# Designing an antibody against a bacterial cupin domain protein

Target, a bacterial cupin domain protein: MKFNAIHVDTHGETHFGDEEFHERELAMGPPPNPVGRLSDFGAVTSMSVISFPAGTEAPAHNAPQPYICIILSGVGEVATSDGHSRRFQAGELLFCNDLTGKGHVTRAITDLTLAFVNRLCR

Starting antibody Fv, with VH and VL each numbered sequentially: VH: QVQLVQSGAEVKKPGASVKVSCKAFGYDFTDADIHWVRQAPGQGLEWVGWILPYSGVTRYAQKFQGRVTMTRDTSISTAYMELSRLRSDDTAVYYCARAKFTYFQYFDSWGQGTMVTVSS VL: DIQMTQSPSSVSASVGDRVTIACQASQYININLNWYQQRPGKAPQLLIYAADNLESGVPSRFSGSGSGTDFTLTINSLQPEDFATYYCQQWRGYPWTFGGGTKLEIK

Predicted structure:
Amino acid sequence: MKFNAIHVDTHGETHFGDEEFHERELAMGPPPNPVGRLSDFGAVTSMSVISFPAGTEAPAHNAPQPYICIILSGVGEVATSDGHSRRFQAGELLFCNDLTGKGHVTRAITDLTLAFVNRLCR
Amino acid sequence: QVQLVQSGAEVKKPGASVKVSCKAFGYDFTDADIHWVRQAPGQGLEWVGWILPYSGVTRYAQKFQGRVTMTRDTSISTAYMELSRLRSDDTAVYYCARAKFTYFQYFDSWGQGTMVTVSS
Amino acid sequence: DIQMTQSPSSVSASVGDRVTIACQASQYININLNWYQQRPGKAPQLLIYAADNLESGVPSRFSGSGSGTDFTLTINSLQPEDFATYYCQQWRGYPWTFGGGTKLEIK
Repeated sequence: MKFNAIHVDTHGETHFGDEEFHERELAMGPPPNPVGRLSDFGAVTSMSVISFPAGTEAPAHNAPQPYICIILSGVGEVATSDGHSRRFQAGELLFCNDLTGKGHVTRAITDLTLAFVNRLCR
Repeated sequence: QVQLVQSGAEVKKPGASVKVSCKAFGYDFTDADIHWVRQAPGQGLEWVGWILPYSGVTRYAQKFQGRVTMTRDTSISTAYMELSRLRSDDTAVYYCARAKFTYFQYFDSWGQGTMVTVSS
Repeated sequence: DIQMTQSPSSVSASVGDRVTIACQASQYININLNWYQQRPGKAPQLLIYAADNLESGVPSRFSGSGSGTDFTLTINSLQPEDFATYYCQQWRGYPWTFGGGTKLEIK
């Protein structure tokens, strides 16, 4: 399963790309309980929820450690240093892996509520 | 091709209001910001503010706060700037300009300008 | 507010000349500076963004340099169409502000 991500290249430019995880089956109990397909992101160190009013901007910044941004409500916009930008809405995830380089910029297009999930760095 | 087409010149008396329109062509109007920039005769450029057409959220330069109102109508891809309590030093060409939200920000397209003359 | 000071306010030059225009910010703006050209009676047009990035379709005789507070626009081998007014503009902080302009006139 593939998820949206920000990566940094060897020249320090940031790009949109994918974070891919192996899927496996997970039964929710003995039959006839449903069977799901699990993508395991591994351990996390913390999770928080934050809200921003529409028009809030964050200047260029890096991910201080690998994290996942989950859009809970509203629309956010992210731009990478290679000149691309993308809007994200409720139900979308963004893996932020640009620990070095030029970073990315963000803006709340509407009132925006996010979950930040810090991944255990390995 | 991106194009911004503005309403025609206006002559106003001090204390009146003016509303300038900016119609967008050649792109999804909700995908970029509309900024307003003015230029007094023989002078430089001055940023007035912006509107984000997707949500209607605005930001104004502090000197215009309370006198300027920016709105839009997404059904006709049109942005508006209204300036109230006009005075002679509001005489200027008013431009609308487009800026996409990108890592580097700049005005990539401009309207032709609207002359607003305030004379007593 | 971040004030932008351009110098000189005007320049007289001939076709083929090299011209340098300076722009100074009242505080640190990193590379958050653009250059615009405005021909008489026309709207401004983008030349250079983020200090030194040439906009698509702009001739290579235009170049920008600088960071922090001091920035330069250079025009090598002036052409007749280059006689216009040039503005720097910062986008580091609101309100966004422009330099006072530099008028480039034919000698």

All structures and binding outcomes here are computed predictions, not measurements.

## Design 1

VH Thr102 in CDR-H3 grazes target Ala79, Gly83 and Val105. What does mutating it to Leu do?

Result: Predicted binding is much weaker, and no reliable pose emerges. The starting loop may need threonine's small size or its hydroxyl.

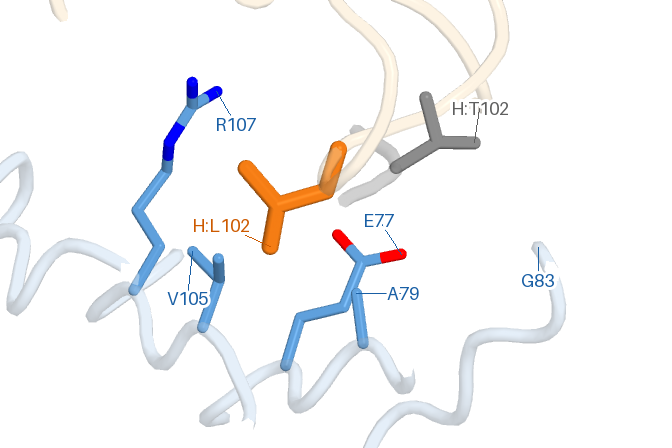
VH Thr102 to Leu near target Ala79 and Val105, with the old side chain gray, the new one orange and target residues blue. Dashes in these pictures mark polar contacts in a single prediction; some don't hold up in repeat predictions, and the text doesn't count them.

## Design 2

VH Tyr54 rests on target Val75, Ile109 and Thr110. VH Phe101 covers target Glu77, Ala79 and Val105 through Arg107, while VH Tyr103 packs around target His104 and hydrogen-bonds to the Lys102 backbone. What follows from Tyr54 to Glu, Phe101 to Tyr and Tyr103 to His?

Result: The combination is predicted to be severely damaging. No dependable pose is found, but making three packing residues more polar plausibly costs hydrophobic contact.

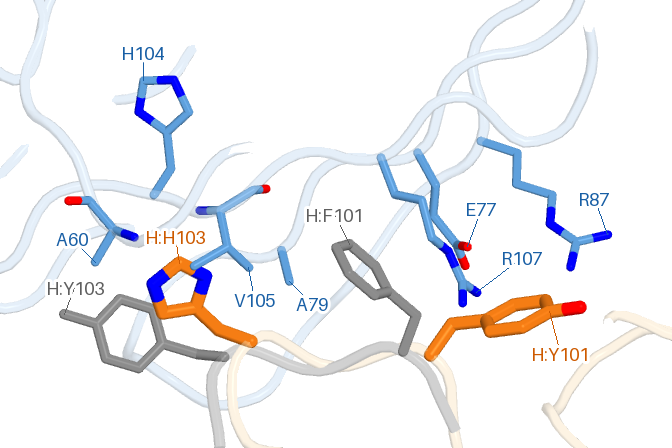
VH Tyr103 to His and Phe101 to Tyr, overlaid on the earlier pose near target Glu77, His104 and Val105.

## Design 3

What about VH Thr102 to Val, at the same light contact with target Ala79, Gly83 and Val105?

Result: This is expected to reduce affinity sharply, and the pose is uncertain. Valine nearly matches threonine in shape, suggesting that the hydroxyl matters in the starting loop.

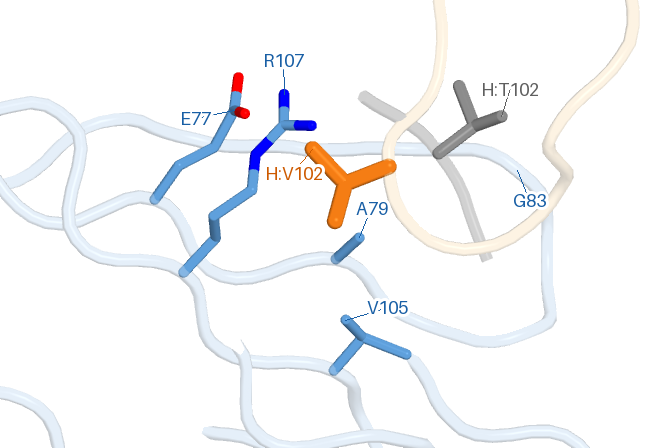
VH Thr102 to Val near target Ala79, Gly83 and Val105.

## Design 4

VH Phe104 and Tyr106 make no lasting target contact. What if Phe104 to Tyr and Tyr106 to Arg accompany VH Thr102 to Leu?

Result: Predicted binding is stronger, making this the best design so far. VH Leu102 packs against target Glu77, Ala79, Val105 and Arg107, taking over the first three from VH Phe101. VH Tyr104 brushes target Ser81 and Lys102, while VH Arg106 has no steady partner. Since Leu102 alone fares badly, the accompanying mutations may reshape the loop to accommodate it.

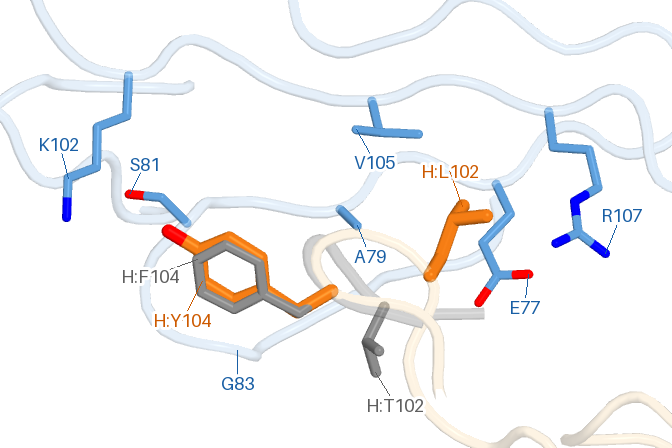
VH Thr102 to Leu and Phe104 to Tyr near target Glu77, Ser81, Lys102 and Val105.

## Design 5

VH Leu52 lies against target Arg107 and Ile109, and VL Tyr94 hydrogen-bonds to target Glu57. How do Leu52 to Ile and Tyr94 to Asp fare?

Result: The pair is predicted to be tolerated, without gain, and is not kept. VH Ile52 makes only light contact and VL Asp94 no steady contact. A new hydrogen bond from VH Gln105 to target Glu57 may compensate.

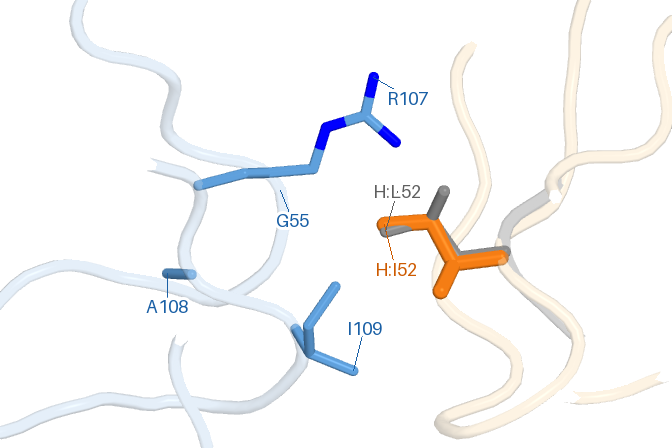
VH Leu52 to Ile near target Arg107 and Ile109.

## Design 6

VH Gln105 just reaches target Glu57. What happens when Gln105 to Arg is paired with VH Leu52 to Ile?

Result: This is expected to enhance affinity and becomes the best design so far. VH Ile52 keeps leucine's contacts, and VH Arg105 forms a salt bridge with target Glu57. That bridge probably outweighs both the nearby positive charge of target Arg107 and the loss of VH Asp31's bridge to target Arg87.

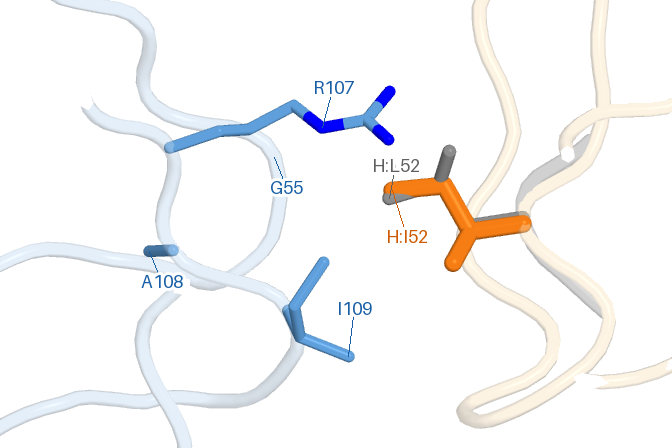
VH Leu52 to Ile beside target Gly55, Arg107 and Ile109.

## Design 7

VH Ile52 meets target Arg107 and Ile109, VH Tyr103 sits among target Ala60, Thr80 and His104, and VL Tyr94 bonds to target Glu57. What comes of Ile52 to Tyr, Tyr103 to Trp and Tyr94 to Asn?

Result: Predicted binding is far weaker, with no trustworthy pose. The two bulkier side chains may crowd already packed sites.

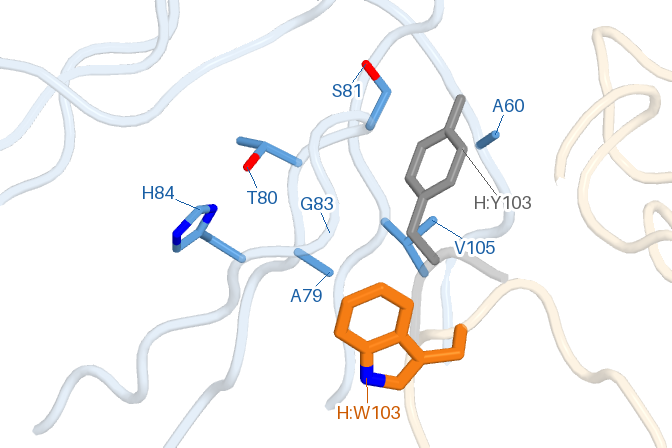
VH Tyr103 to Trp near target Ala60, Thr80 and Val105.

## Design 8

VH Tyr54 contacts target Val75 and Ile109, while VH Leu102 and Tyr103 share target Ala79 and Val105. What do Tyr54 to Leu, Leu102 to Trp and Tyr103 to Val do?

Result: A large loss of affinity is expected, and the pose is unresolved. All three replacements are hydrophobic, so shape or the VH Tyr103 hydrogen bond likely matters too.

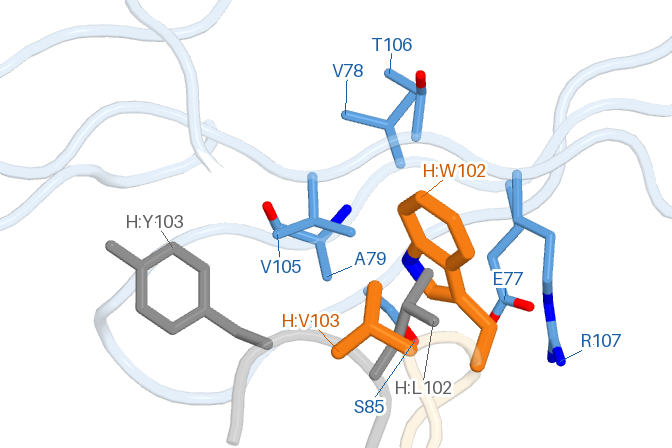
VH Tyr103 to Val and Leu102 to Trp, overlaid on the earlier pose near target Ala79 and Val105.

## Design 9

VH Phe101 now only skims target Gly83, VH Tyr103 packs broadly around target His104, and VL Tyr94 holds target Glu57. How about Phe101 to His, Tyr103 to Arg and Tyr94 to Met?

Result: Together they are predicted to be damaging. VH Arg103 keeps the hydrogen bond to the target Lys102 backbone but loses target Ala60, Ala79 and His104. Neither VH His101 nor VL Met94 makes steady contact, so reduced packing is a likely cause.

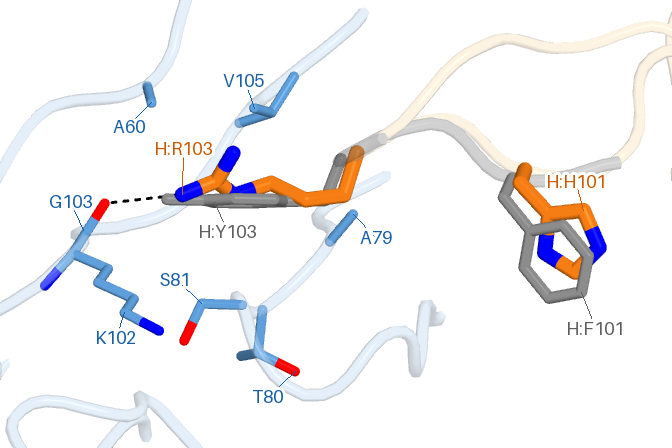
VH Tyr103 to Arg and Phe101 to His near target Thr80, Ser81 and Lys102.

## Design 10

The VH Thr30 backbone hydrogen-bonds to target Arg87, and VH Tyr54 and Tyr103 cover the patches around target Ile109 and His104. What is the effect of Thr30 to His, Tyr54 to Glu and Tyr103 to Asn?

Result: Modelled binding weakens greatly, leaving no credible pose. Exchanging two aromatic rings for smaller polar groups probably removes important packing.

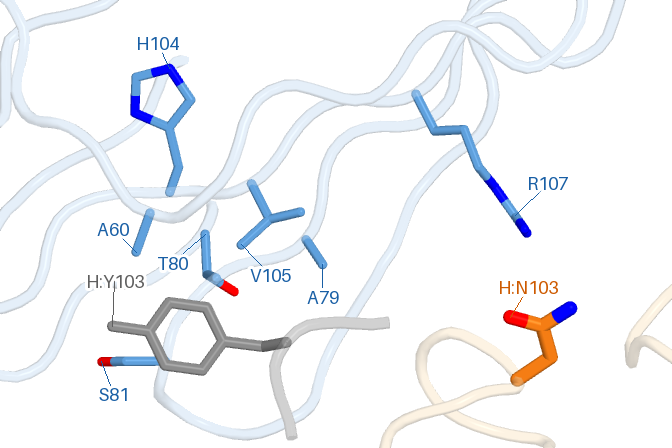
VH Tyr103 to Asn, overlaid on the earlier pose near target Ala60, His104 and Val105.

## Design 11

VH Trp50 lightly touches target Gly55 and Glu57, VH Phe101 skims target Gly83, and VH Tyr104 brushes target Ser81 and Lys102. What about Trp50 to Tyr, Phe101 to His and Tyr104 to Phe?

Result: Predicted binding is about the same, and the mutations are not carried forward. VH Tyr50 hydrogen-bonds to target Glu57, while the other two remain peripheral. These lightly engaged positions seem to accept other rings.

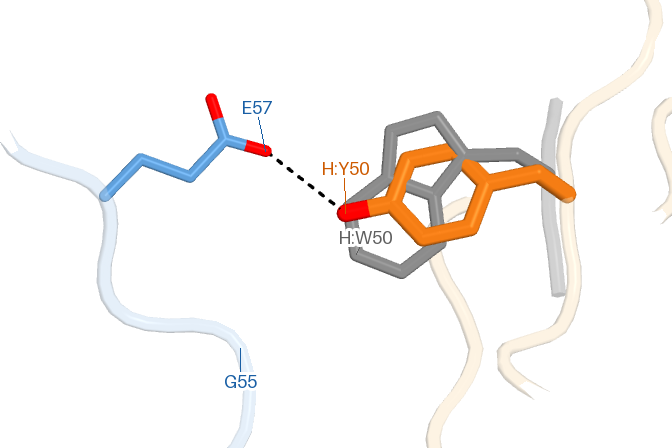
VH Trp50 to Tyr near target Gly55 and Glu57.

## Design 12

VH Asp31 grazes target Arg87, and VH Tyr104 borders target Ser81 and Lys102. How do Asp31 to Ile and Tyr104 to Arg fare?

Result: The pair is predicted to be highly damaging. VH Ile31 makes a backbone hydrogen bond to target Arg87, and VH Arg104 lies near target Lys102. Removing an acid and adding a base beside these positive residues is probably electrostatically unfavorable.

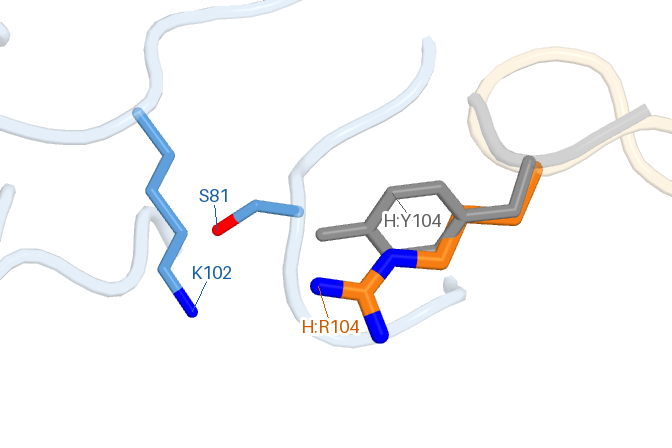
VH Tyr104 to Arg near target Ser81 and Lys102.

## Design 13

VH Trp50 skims target Glu57, VH Ser55 hydrogen-bonds to the target Ile109 backbone, and VH Leu102 lies on target Glu77, Ala79, Val105 and Arg107. What follows from Trp50 to Ser, Ser55 to Ile and Leu102 to Trp?

Result: They are expected to reduce affinity. VH Ser50 loses contact, VH Ile55 trades the hydrogen bond for packing, and VH Trp102 only grazes the surface. These losses apparently outweigh gains elsewhere.

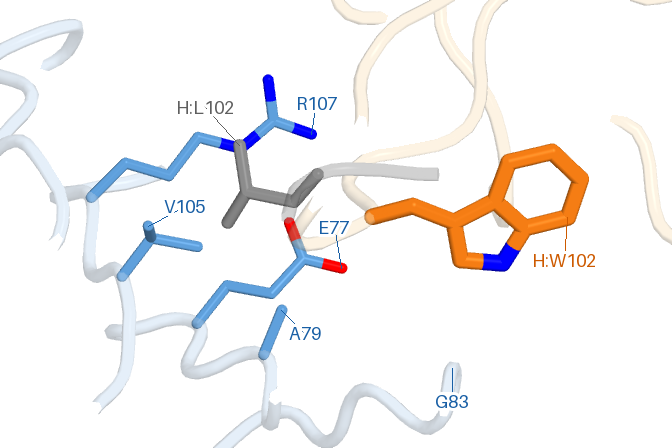
VH Leu102 to Trp near target Ala79, Gly83 and Val105.

## Design 14

VH Asp28 has no steady target partner. What does Asp28 to Thr do?

Result: Predicted binding is essentially unchanged, probably because threonine also stays off the interface. The mutation is not kept.

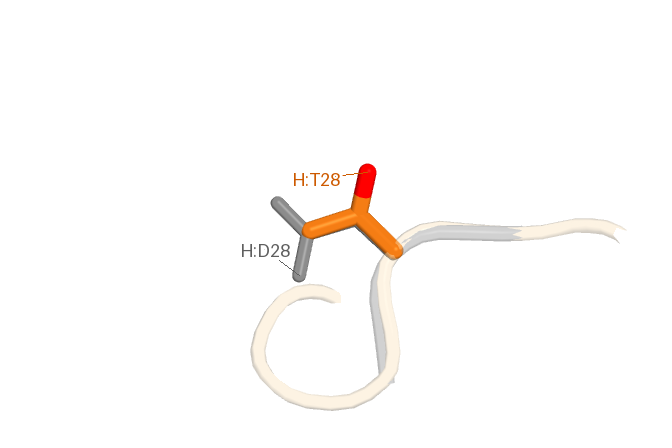
VH Asp28 to Thr, with no target residue close enough to draw.

## Design 15

VH Asp33 forms a salt bridge with target Arg107, and VL Tyr94 hydrogen-bonds to target Glu57. What happens with Asp33 to Ala and Tyr94 to Leu?

Result: Expected affinity falls steeply. Both contacts vanish and the pose shifts. Because design 5 tolerates losing VL Tyr94, the broken salt bridge is the likelier cause, though it is not tested alone.

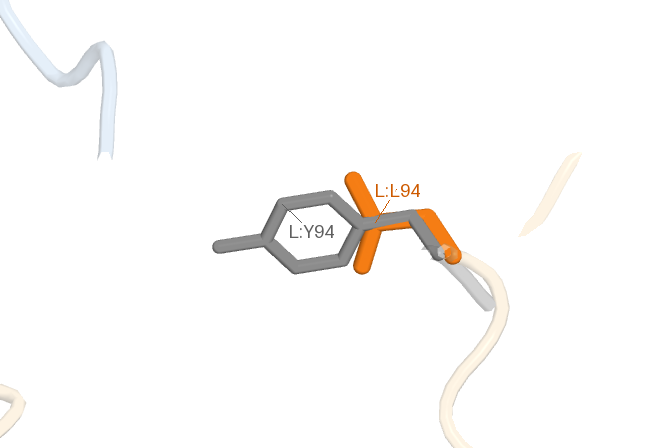
VL Tyr94 to Leu, with the old binder overlaid on the new pose and no target residue close enough to draw.

## Design 16

VL Asn32 in CDR-L1 makes no lasting target contact. How does Asn32 to Leu fare?

Result: The mutation is predicted to be advantageous and is kept. VL Leu32 has no steady contact either, so direct interaction does not explain the gain. VH Phe101 gains packing against target Glu77 and Val78 as VH Leu102 leaves target Glu77 and Ala79, suggesting an indirect adjustment of CDR-H3.

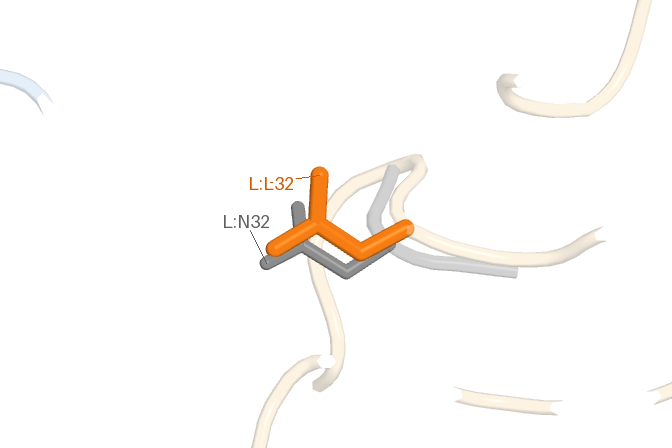
VL Asn32 to Leu, with no target residue close enough to draw.

## What does this target want from a binder?

Design 16 is the best overall, with a confidently modelled interface and far stronger predicted binding than the start. It carries VH Leu52 to Ile, Thr102 to Leu, Phe104 to Tyr, Gln105 to Arg and Tyr106 to Arg, plus VL Asn32 to Leu.

Its sequence: VH: QVQLVQSGAEVKKPGASVKVSCKAFGYDFTDADIHWVRQAPGQGLEWVGWIIPYSGVTRYAQKFQGRVTMTRDTSISTAYMELSRLRSDDTAVYYCARAKFLYYRRFDSWGQGTMVTVSS VL: DIQMTQSPSSVSASVGDRVTIACQASQYINILLNWYQQRPGKAPQLLIYAADNLESGVPSRFSGSGSGTDFTLTINSLQPEDFATYYCQQWRGYPWTFGGGTKLEIK

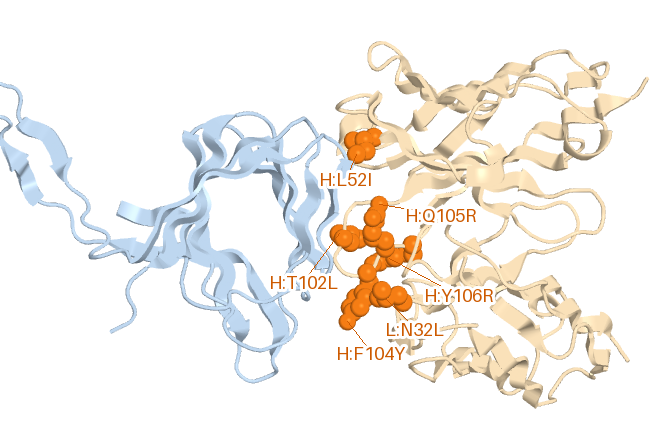
The final complex, with the target pale blue, the binder pale orange and side chains that differ from the start as orange spheres.

The predictions favor aromatic packing on the target's strands and adjoining loops: VH Phe101 across target Glu77 and Val105, VH Tyr103 beside target His104, and VH Tyr54 on target Val75 and Ile109. Every design replacing either tyrosine fares worse, although neither is mutated alone.

They also favor complementary charges, with VH Asp33 facing target Arg107 and VH Arg105 facing target Glu57. An aliphatic residue at VH 52 and a small hydrogen-bonding one at VH 55 suit the patch around target Arg107 and Ile109. Leucine appears to help indirectly at VL 32, while at VH 102 it depends on accompanying loop mutations.

The predictions argue against replacing the two VH tyrosines, enlarging VH 52 or 102 to aromatics, removing acids near target Arg87 and Arg107, or placing a positive charge at VH 104, though each warning rests on combined mutations.